The target is the thiamine biosynthesis protein ThiS from Acetobacteraceae: MTDTSLAGTRTAPTLRITVNGEALSLAAGVSVAGLLDHLGLPRRKIAVERNLEIVPRSLYDETLLSDGDQIEIVHFIGGG

The starting antibody Fv, numbered sequentially along each chain, is: VH: QLQLQESGPGLVKPSETLTLTCTVSGGSINNERDYWVWIRQPPGKGLEWIGHIFFTEFPFYNPSLKSRVTVSVDTSKNQFSLKLNSVAATDTALYYCARFGKLGGAYAFDIWGQGTLVTVSS VL: QSALTQPASVSGSPGQSITISCTGTSSNVRRLNHLSWYQQHPGKAPELMIYKASNRASGVSDRFSGSKSGNTASLTISGLQAEDEADYYCSSLLSMKELVFGGGTKLTVL

The two are predicted to dock like this:
């Protein structure tokens, strides 16, 4: 029961999350990988914590975000 | 099953570098799940987090010690190490290594080494 | 000072219940949902008692329970026994970059 062209305006389901303490709104169905793409961040030298749990890099594509998720991202650039 | 054992000198002179090694047995240090952590406890005092590393790549340190501390991993030996530079008497403590591992969707220090006493004295 | 505050000491008599508090700040209140408790007997390494605020670690007596309300976590020991005399620490991961321990609580069994 998603958007239709019938009303001329529609709202897709959205998620409201935090990333490093800052609010962010995204479309429903976005994965951790999709979040990184949205933020322009690489998958390498990145650590992601979702709701106090580390997300393994191998699971970035499969881990879907939920409304109210608290995301912390650390990007390591060379030796530190 | 998985066990941790600290090793290193029991006595270090002021201004020198303390180096400790934690040997992991019964499991691999090289994984994407666990934090490998150094903790200390001065005599008669509480536990203090020193620093940790996870994914064998991402070290983080207590801000109060950050300028003096390094945590590193040697995956070939299944070990992780602490270096604390420019030690003083206030660095005298019982030093532990520990695993901060995943339990039922949350992390906790589920495995500890026995601890090793390090005295900083002339 | 620690971002997790515990009383320095508590005491109780055998058979009583006691509670040890661990109070965070408003900025870390959500991290208390994943707080852990440790027991340390003299001369021994700490041992995990409670994780995720209220879950008992394997082998831990059901006399130990954990709870959380607002920015305060609590460890309750019912049916107090002599062997419960120890130091107790709460701990939480405040961020990927920072782990913290409370200052510790000495439990004396009278």
């Amino acid at each position: 029961m998603t958007d239709t062209s019938l009303a001329g305006t529609r709202t897709a389901p959205t998620l409201r999350i935090t990333v490093n303490g800052e609010a962010l709104s995204l479309a429903a169905g976005v994965s951790v990988a999709g979040l990184l793409d949205h933020l322009g961040l690489p998958r390498r030298k990145i650590a992601v914590e979702r709701n106090l749990e580390i997300v393994p890099r191998s699971l970035y594509d499969e881990t879907l975000l939920s409304d109210g998720d608290q995301i912390e991202i650390v990007h390591f650039i060379g030796g530190g | 099953q998985l066990q941790l054992q600290e090793s290193g000198p029991g006595l270090v002179k002021p201004s020198e570098t303390l180096t400790l090694t934690c040997t992991v047995s019964g499991g691999s240090i090289n994984n994407e799940r666990d934090y490998w952590v150094w903790i200390r406890q001065p005599p008669g005092k509480g536990l203090e987090w020193i620093g940790h590393i996870f994914f064998t790549e991402f070290p983080f340190y207590n801000p109060s010690l950050k300028s003096r501390v390094t945590v590193s991993v040697d995956t070939s030996k299944n070990q992780f190490s602490l270096k604390l530079n420019s030690v003083a008497a206030t660095d005298t403590a019982l030093y532990y290594c520990a695993r901060f591992g995943k339990l039922g969707g949350a992390y906790a220090f589920d495995i500890w080494g026995q601890g090793t006493l390090v005295t900083v004295s002339s | 000072q620690s971002a997790l505050t515990q009383p320095a000491s508590v005491s109780g008599s055998p058979g009583q219940s006691i509670t040890i508090s661990c109070t965070g700040t408003s900025s870390n209140v959500r991290r208390l949902n994943h707080l852990s408790w440790y027991q340390q007997h003299p001369g021994k390494a700490p041992e995990l008692m409670i994780y995720k605020a209220s879950n008992r670690a394997s082998g831990v007596s059901d006399r130990f329970s954990g709870s959380k309300s607002g920015n305060t976590a609590s460890l309750t020991i019912s049916g107090l026994q002599a062997e419960d005399e120890a130091d107790y620490y709460c701990s939480s991961l405040l961020s990927m970059k920072e782990l913290v321990f409370g200052g510790g609580t000495k439990l004396t069994v009278l």

Every structure here is a model, and every effect on binding is predicted from those models rather than measured.

## Trial 1: light-chain M96→F

Light-chain M96 lies against a broad target patch: A47, V48, E49, I54, E72, I73 and V74. Is M96→F a gain-of-affinity mutation?

No, predicted affinity falls, and the starting design remains the incumbent, our best so far. The variant has no reliable modelled placement. A rigid ring may fit poorly where methionine can bend.

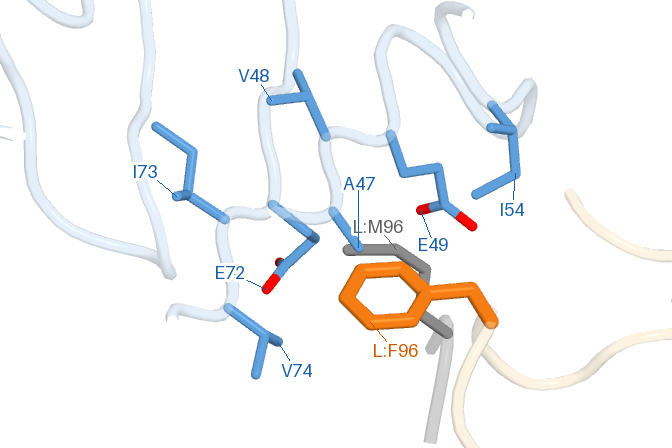
Light-chain M96→F, with the old side chain gray, the new one orange, and target residues, including A47, I54 and V74, blue. In every panel, a dashed line is a polar contact in that particular model; the text follows the consensus of the predictions, so the two can differ.

## Trial 2: light-chain K97→W

Next door, light-chain K97 rests on target V74. Would K97→W be a gain or a loss for binding?

A predicted loss, so lysine stays. The model cannot place this variant with confidence, and we can only suspect that the bulky indole crowds a spot suited to a slender chain.

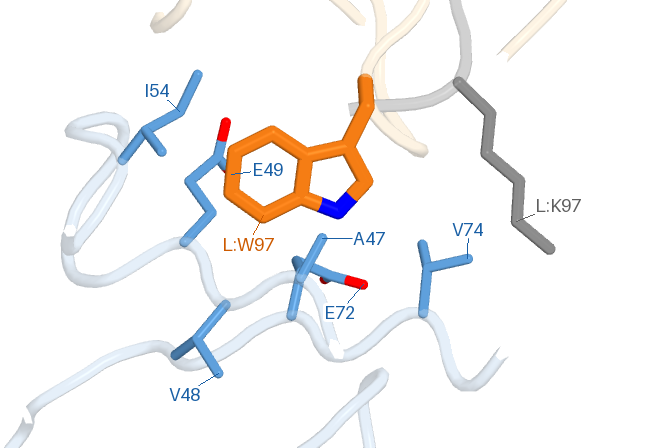
Light-chain K97→W near target E49, E72 and V74.

## Trial 3: light-chain R30→K

Light-chain R30 leans on target Q70. Does R30→K help or harm binding?

Neither, really, in the prediction, and the incumbent stands. Lysine only grazes target L52 and Q70. Either keeping the positive charge is enough, or arginine's contact contributes little here.

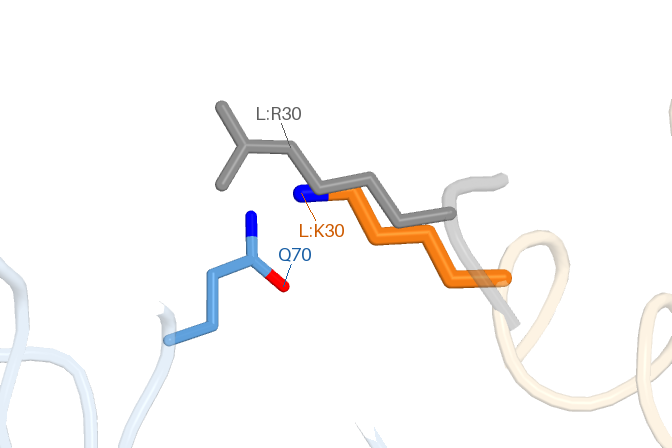
Light-chain R30→K beside target Q70.

## Trial 4: light-chain M96→L

Return to light-chain M96, spread across the target strands carrying A47 and V74. Suppose I say M96→L would impair recognition. True?

Not true; predicted recognition holds steady, and the incumbent keeps methionine. Leucine covers target A47, E49, I54 and V74, giving up V48, E72 and I73. An aliphatic side chain of similar size apparently preserves what matters.

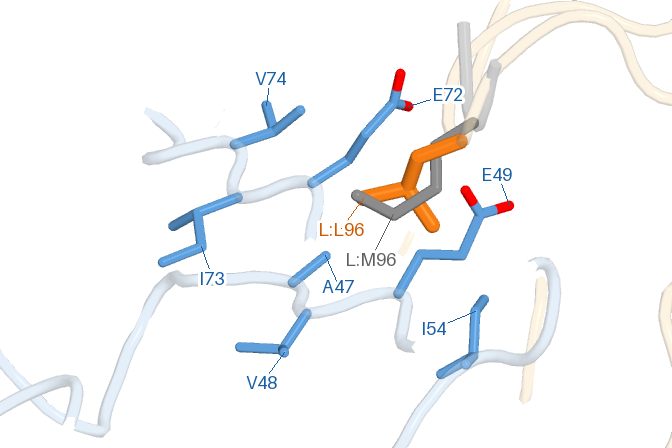
Light-chain M96→L among target A47, E49, I54 and V74.

## Trial 5: light-chain M96→N

Now put an amide where light-chain M96 meets target A47, I54, V74 and their neighbors. Does M96→N raise affinity?

No, computed affinity drops, and the mutation is set aside. No dependable pose emerges, but burying a polar group against these nonpolar residues is probably costly. Taken together, the variants here suggest a preference for a medium-sized, nonaromatic hydrophobe.

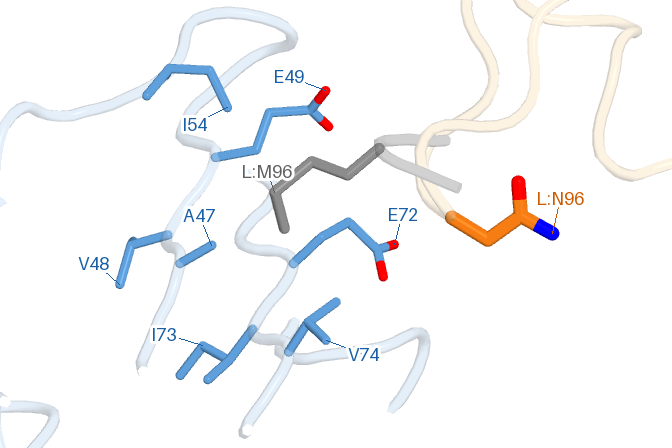
Light-chain M96→N, laid onto the earlier design's pose, with target A47, I54 and V74.

## Trial 6: heavy-chain Y107→L

Heavy-chain Y107, in CDR-H3, only brushes target I54. Is Y107→L a gain or a loss?

Neither one, by prediction, so tyrosine remains. Leucine makes no lasting target contact, but in this design there seems to be little to lose.

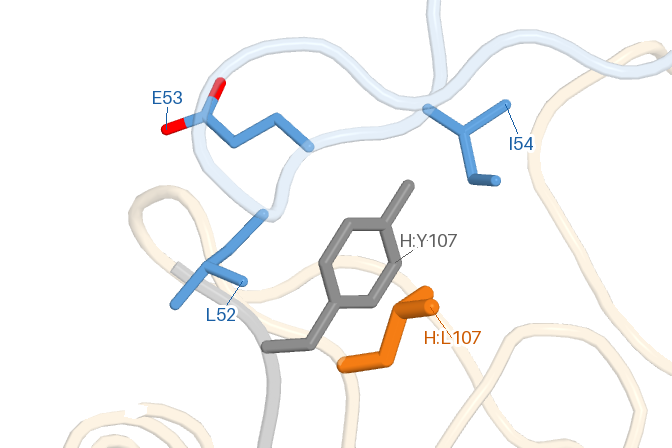
Heavy-chain Y107→L with target L52, E53 and I54.

## Trial 7: light-chain S95→R

Light-chain S95, in CDR-L3, makes glancing contact with target E49. Tell me plainly, does S95→R help or harm binding?

It harms predicted binding, and serine stays. The model finds no convincing arrangement for the complex. Although arginine might complement the glutamate's charge, it may be too large for this position.

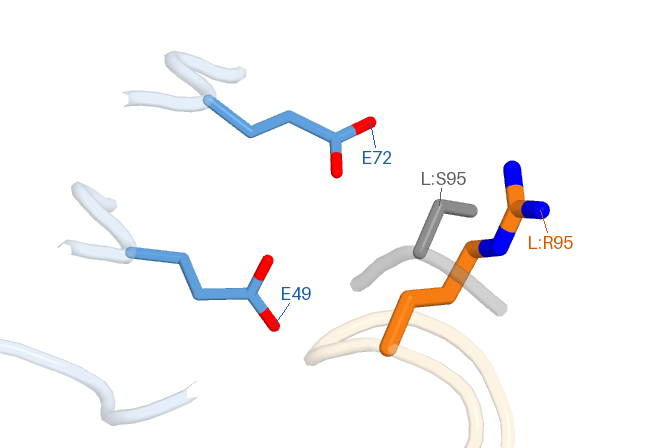
Light-chain S95→R near target E49 and E72.

## Trial 8: heavy-chain F55→Y

Heavy-chain F55, in CDR-H2, sits against target I54. Is it true that F55→Y would impair recognition?

No, modelled recognition is about the same, and the incumbent holds. Tyrosine hydrogen-bonds to the backbone of target V55 and R57 instead of packing against I54, while heavy-chain F58 loses target I46. The new bonds may simply offset the lost packing.

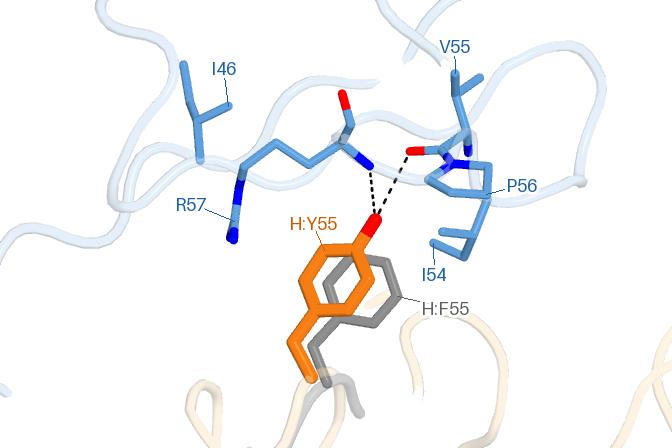
Heavy-chain F55→Y with target I54, V55 and R57.

## Trial 9: heavy-chain F55→G

What if heavy-chain F55→G removes that ring from target I54 altogether? Does affinity improve?

No, predicted affinity is essentially unchanged, and phenylalanine is retained. Glycine has no stable target contact. Elsewhere, light-chain M96 gains a backbone hydrogen bond to target E49, while light-chain R31 loses its salt bridge to that residue. The ring appears dispensable in this background.

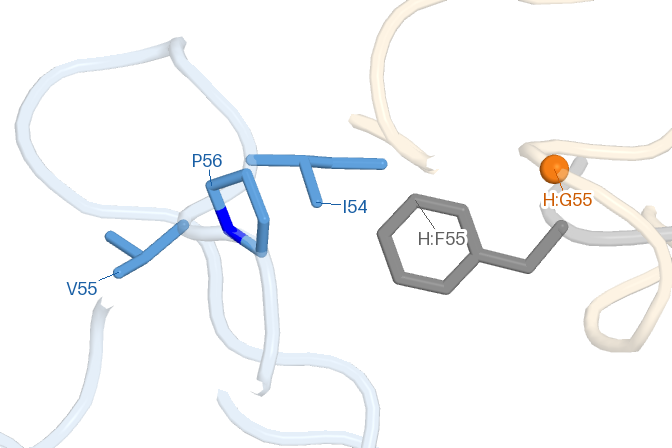
Heavy-chain F55→G with target I54, V55 and P56.

## Trial 10: heavy-chain P59→M

Heavy-chain P59 touches F76 in a target loop. Would P59→M bring a gain or a loss?

Neither is predicted, so proline stays. Methionine does not consistently reach the target, though heavy-chain F55 picks up target A47. The proline contact seems minor or readily compensated.

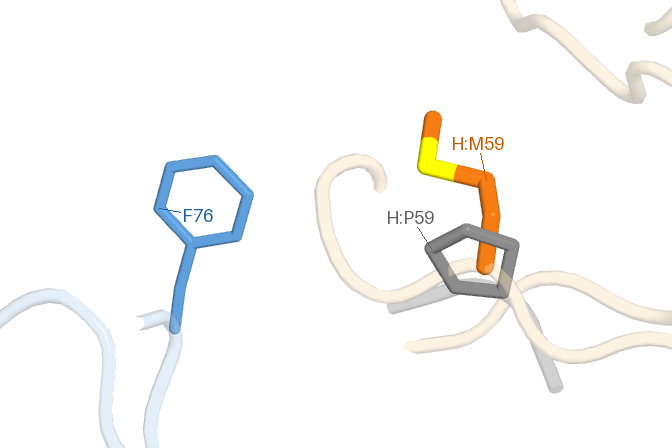
Heavy-chain P59→M near target F76.

## Trial 11: light-chain R31→I

Light-chain R31, in CDR-L1, forms a salt bridge with target E49 and lies against L52. Does R31→I help or harm?

It helps predicted binding, and this variant becomes the incumbent. Isoleucine keeps the L52 contact without the bridge. Heavy-chain F55 now reaches target R57, heavy-chain F58 reaches V74, and heavy-chain Y107 hydrogen-bonds to the I54 backbone, while light-chain M96 loses V48. A nonpolar partner for L52 may let the whole interface settle better.

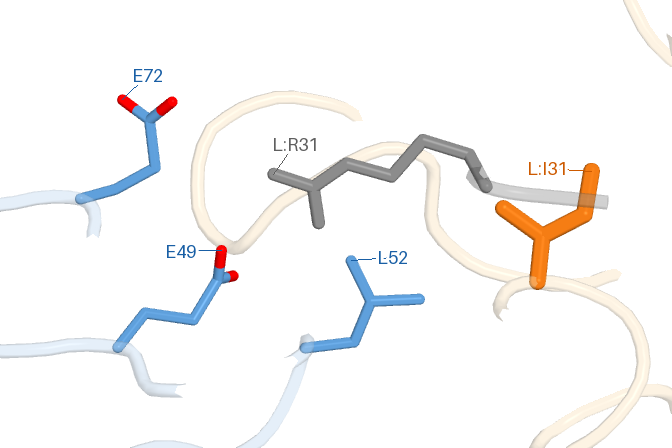
Light-chain R31→I with target E49, L52 and E72.

## Trial 12: heavy-chain F54→L

Heavy-chain F54 presses against target A47 and I54. Shrinking it with F54→L would impair recognition: true or false?

False; predicted recognition improves, and the mutation joins light-chain R31→I in the incumbent. Yet leucine only skims I54, and light-chain R30 loses hydrogen bonds to target N51 and the G68 backbone. The contacts do not explain this gain.

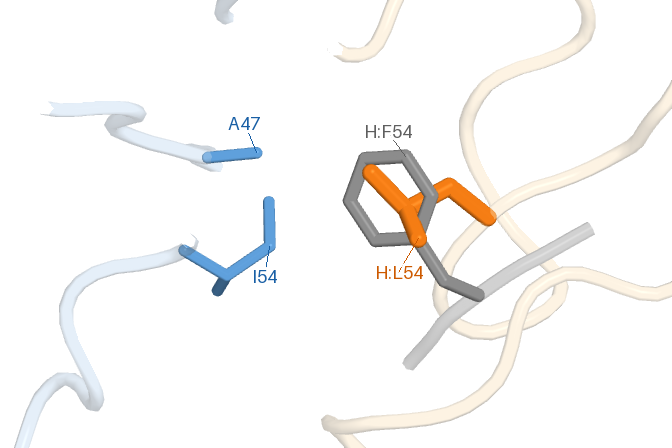
Heavy-chain F54→L beside target A47 and I54.

## Trial 13: heavy-chain E32→L

In the incumbent, heavy-chain E32 in CDR-H1 lies along target R57 and forms a salt bridge with it. Is E32→L a gain-of-affinity mutation?

No, predicted affinity falls sharply, and glutamate stays. The variant has no trustworthy pose. Leucine's side chain offers neither charge nor hydrogen bonds, probably leaving this polar target loop without a suitable partner.

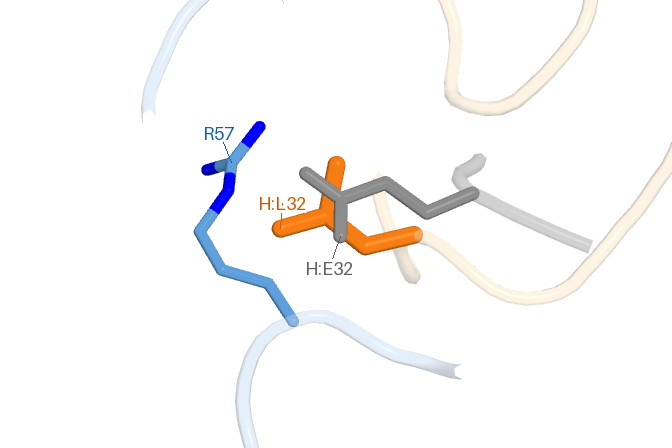
Heavy-chain E32→L beside target R57.

## Trial 14: heavy-chain F60→W

Heavy-chain F60 rests its ring on target V74. Would enlarging it with F60→W be a gain or a loss?

A large predicted loss, so the incumbent stands. The model cannot settle on a bound position. Heavy-chain F58 and light-chain M96 also meet V74, so there may be no room for an indole.

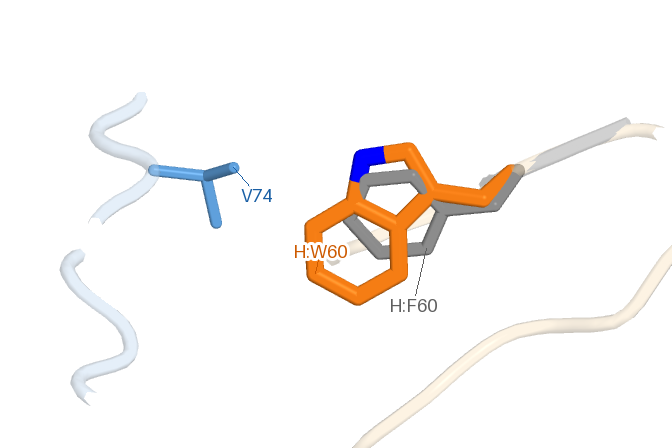
Heavy-chain F60→W, laid onto the earlier design's pose, beside target V74.

## Trial 15: heavy-chain Y107→W

Heavy-chain Y107 now lies against target E53 and hydrogen-bonds to the I54 backbone. Will Y107→W help or harm binding?

It harms computed binding, and tyrosine is kept. Tryptophan bonds to the target's L52 backbone instead and leans on I54, while light-chain H34 loses target E53. Leucine was tolerated when this position was hardly engaged; the cost here may come from extra bulk or from disturbing tyrosine's newer contacts.

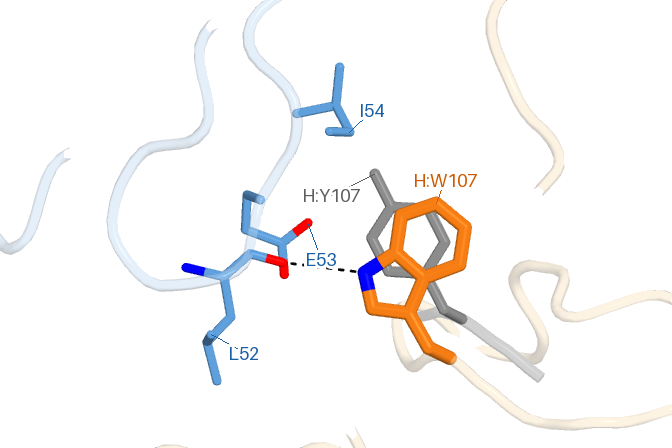
Heavy-chain Y107→W with target L52, E53 and I54.

## Trial 16: light-chain S95→R

In the present incumbent, light-chain S95 lightly touches target E49, L52 and E72. Suppose I claim S95→R would impair recognition in this setting. True?

True, predicted recognition suffers again, and serine remains. This time arginine lies against E72, but forms no salt bridge. Light-chain H34 gains a hydrogen bond to the target's L52 backbone, and light-chain K97 gains contact with V74. These additions do not explain the loss; perhaps partly burying a large charged group outweighs them.

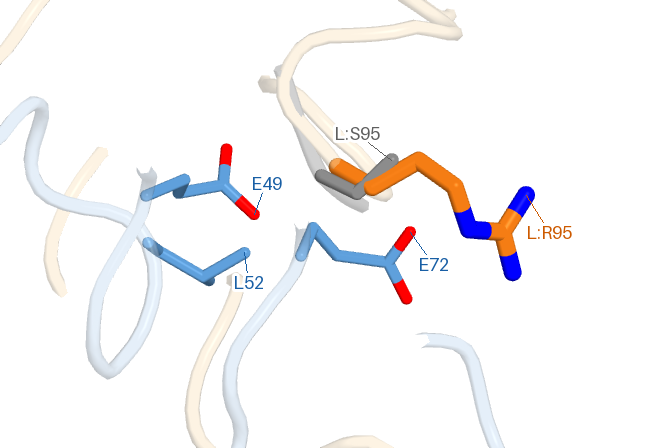
Light-chain S95→R with target E49, L52 and E72.

## Trial 17: heavy-chain F58→M

Heavy-chain F58, in CDR-H2, spans target K45, I46, A47, V74 and F76. Does F58→M increase affinity?

Yes, predicted affinity improves, and the mutation is carried forward. Methionine touches the same residues, while heavy-chain L54 closes onto target I54 and light-chain M96 regains V48. Heavy-chain E32 loses its salt bridge with target R57 but gains a hydrogen bond to S58. A flexible side chain probably covers this patch while letting its neighbors fit more closely.

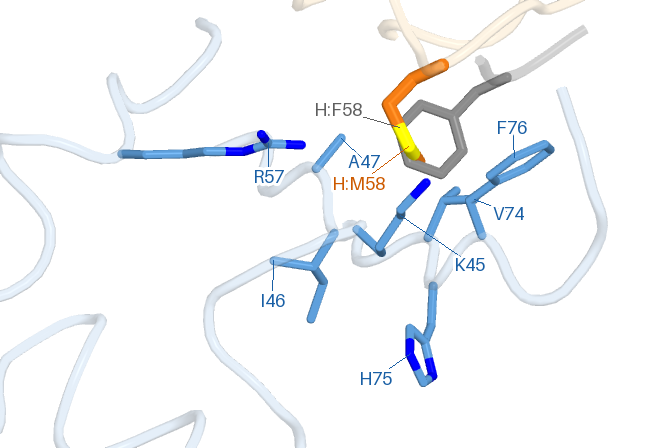
Heavy-chain F58→M among target K45, I46, A47, V74 and F76.

## What does this target want?

The best design combines light-chain R31→I with heavy-chain F54→L/F58→M. Its interface is confidently modelled, and its predicted binding is far better than that of the start.

Its sequence is: VH: QLQLQESGPGLVKPSETLTLTCTVSGGSINNERDYWVWIRQPPGKGLEWIGHILFTEMPFYNPSLKSRVTVSVDTSKNQFSLKLNSVAATDTALYYCARFGKLGGAYAFDIWGQGTLVTVSS VL: QSALTQPASVSGSPGQSITISCTGTSSNVRILNHLSWYQQHPGKAPELMIYKASNRASGVSDRFSGSKSGNTASLTISGLQAEDEADYYCSSLLSMKELVFGGGTKLTVL

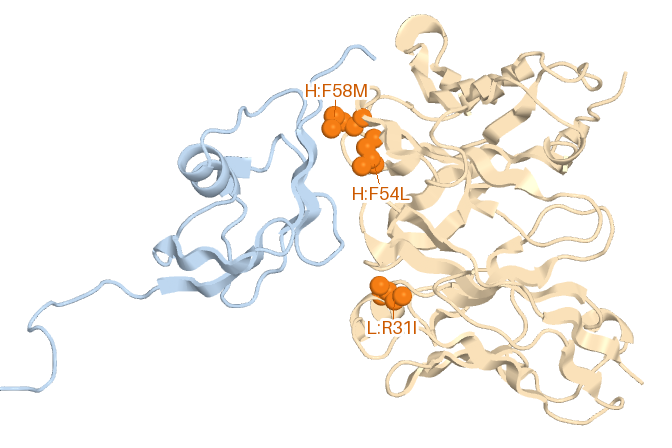
The whole final complex, with the target pale blue, the binder pale orange, and side chains that differ from the start as orange spheres.

The predictions favor moderately sized hydrophobic side chains over the target strands bearing A47 and V74: methionine or leucine at light-chain 96, methionine at heavy-chain 58, and phenylalanine at heavy-chain 60. Along the target's L52 to I54 loop, they favor isoleucine at light-chain 31, leucine at heavy-chain 54, and tyrosine over tryptophan at heavy-chain 107.

Near target R57 and S58, they strongly favor glutamate over leucine at heavy-chain 32, perhaps as much for hydrogen bonding as for charge. The final model also pairs heavy-chain E57 with target R57, heavy-chain K102 with target E53, and light-chain K97 with target E72, although no trial isolates those salt bridges.

The predictions disfavor larger rings at light-chain 96 and 97 and heavy-chain 60, asparagine at light-chain 96, and arginine at light-chain 95. On this surface, fit appears to count for more than added bulk.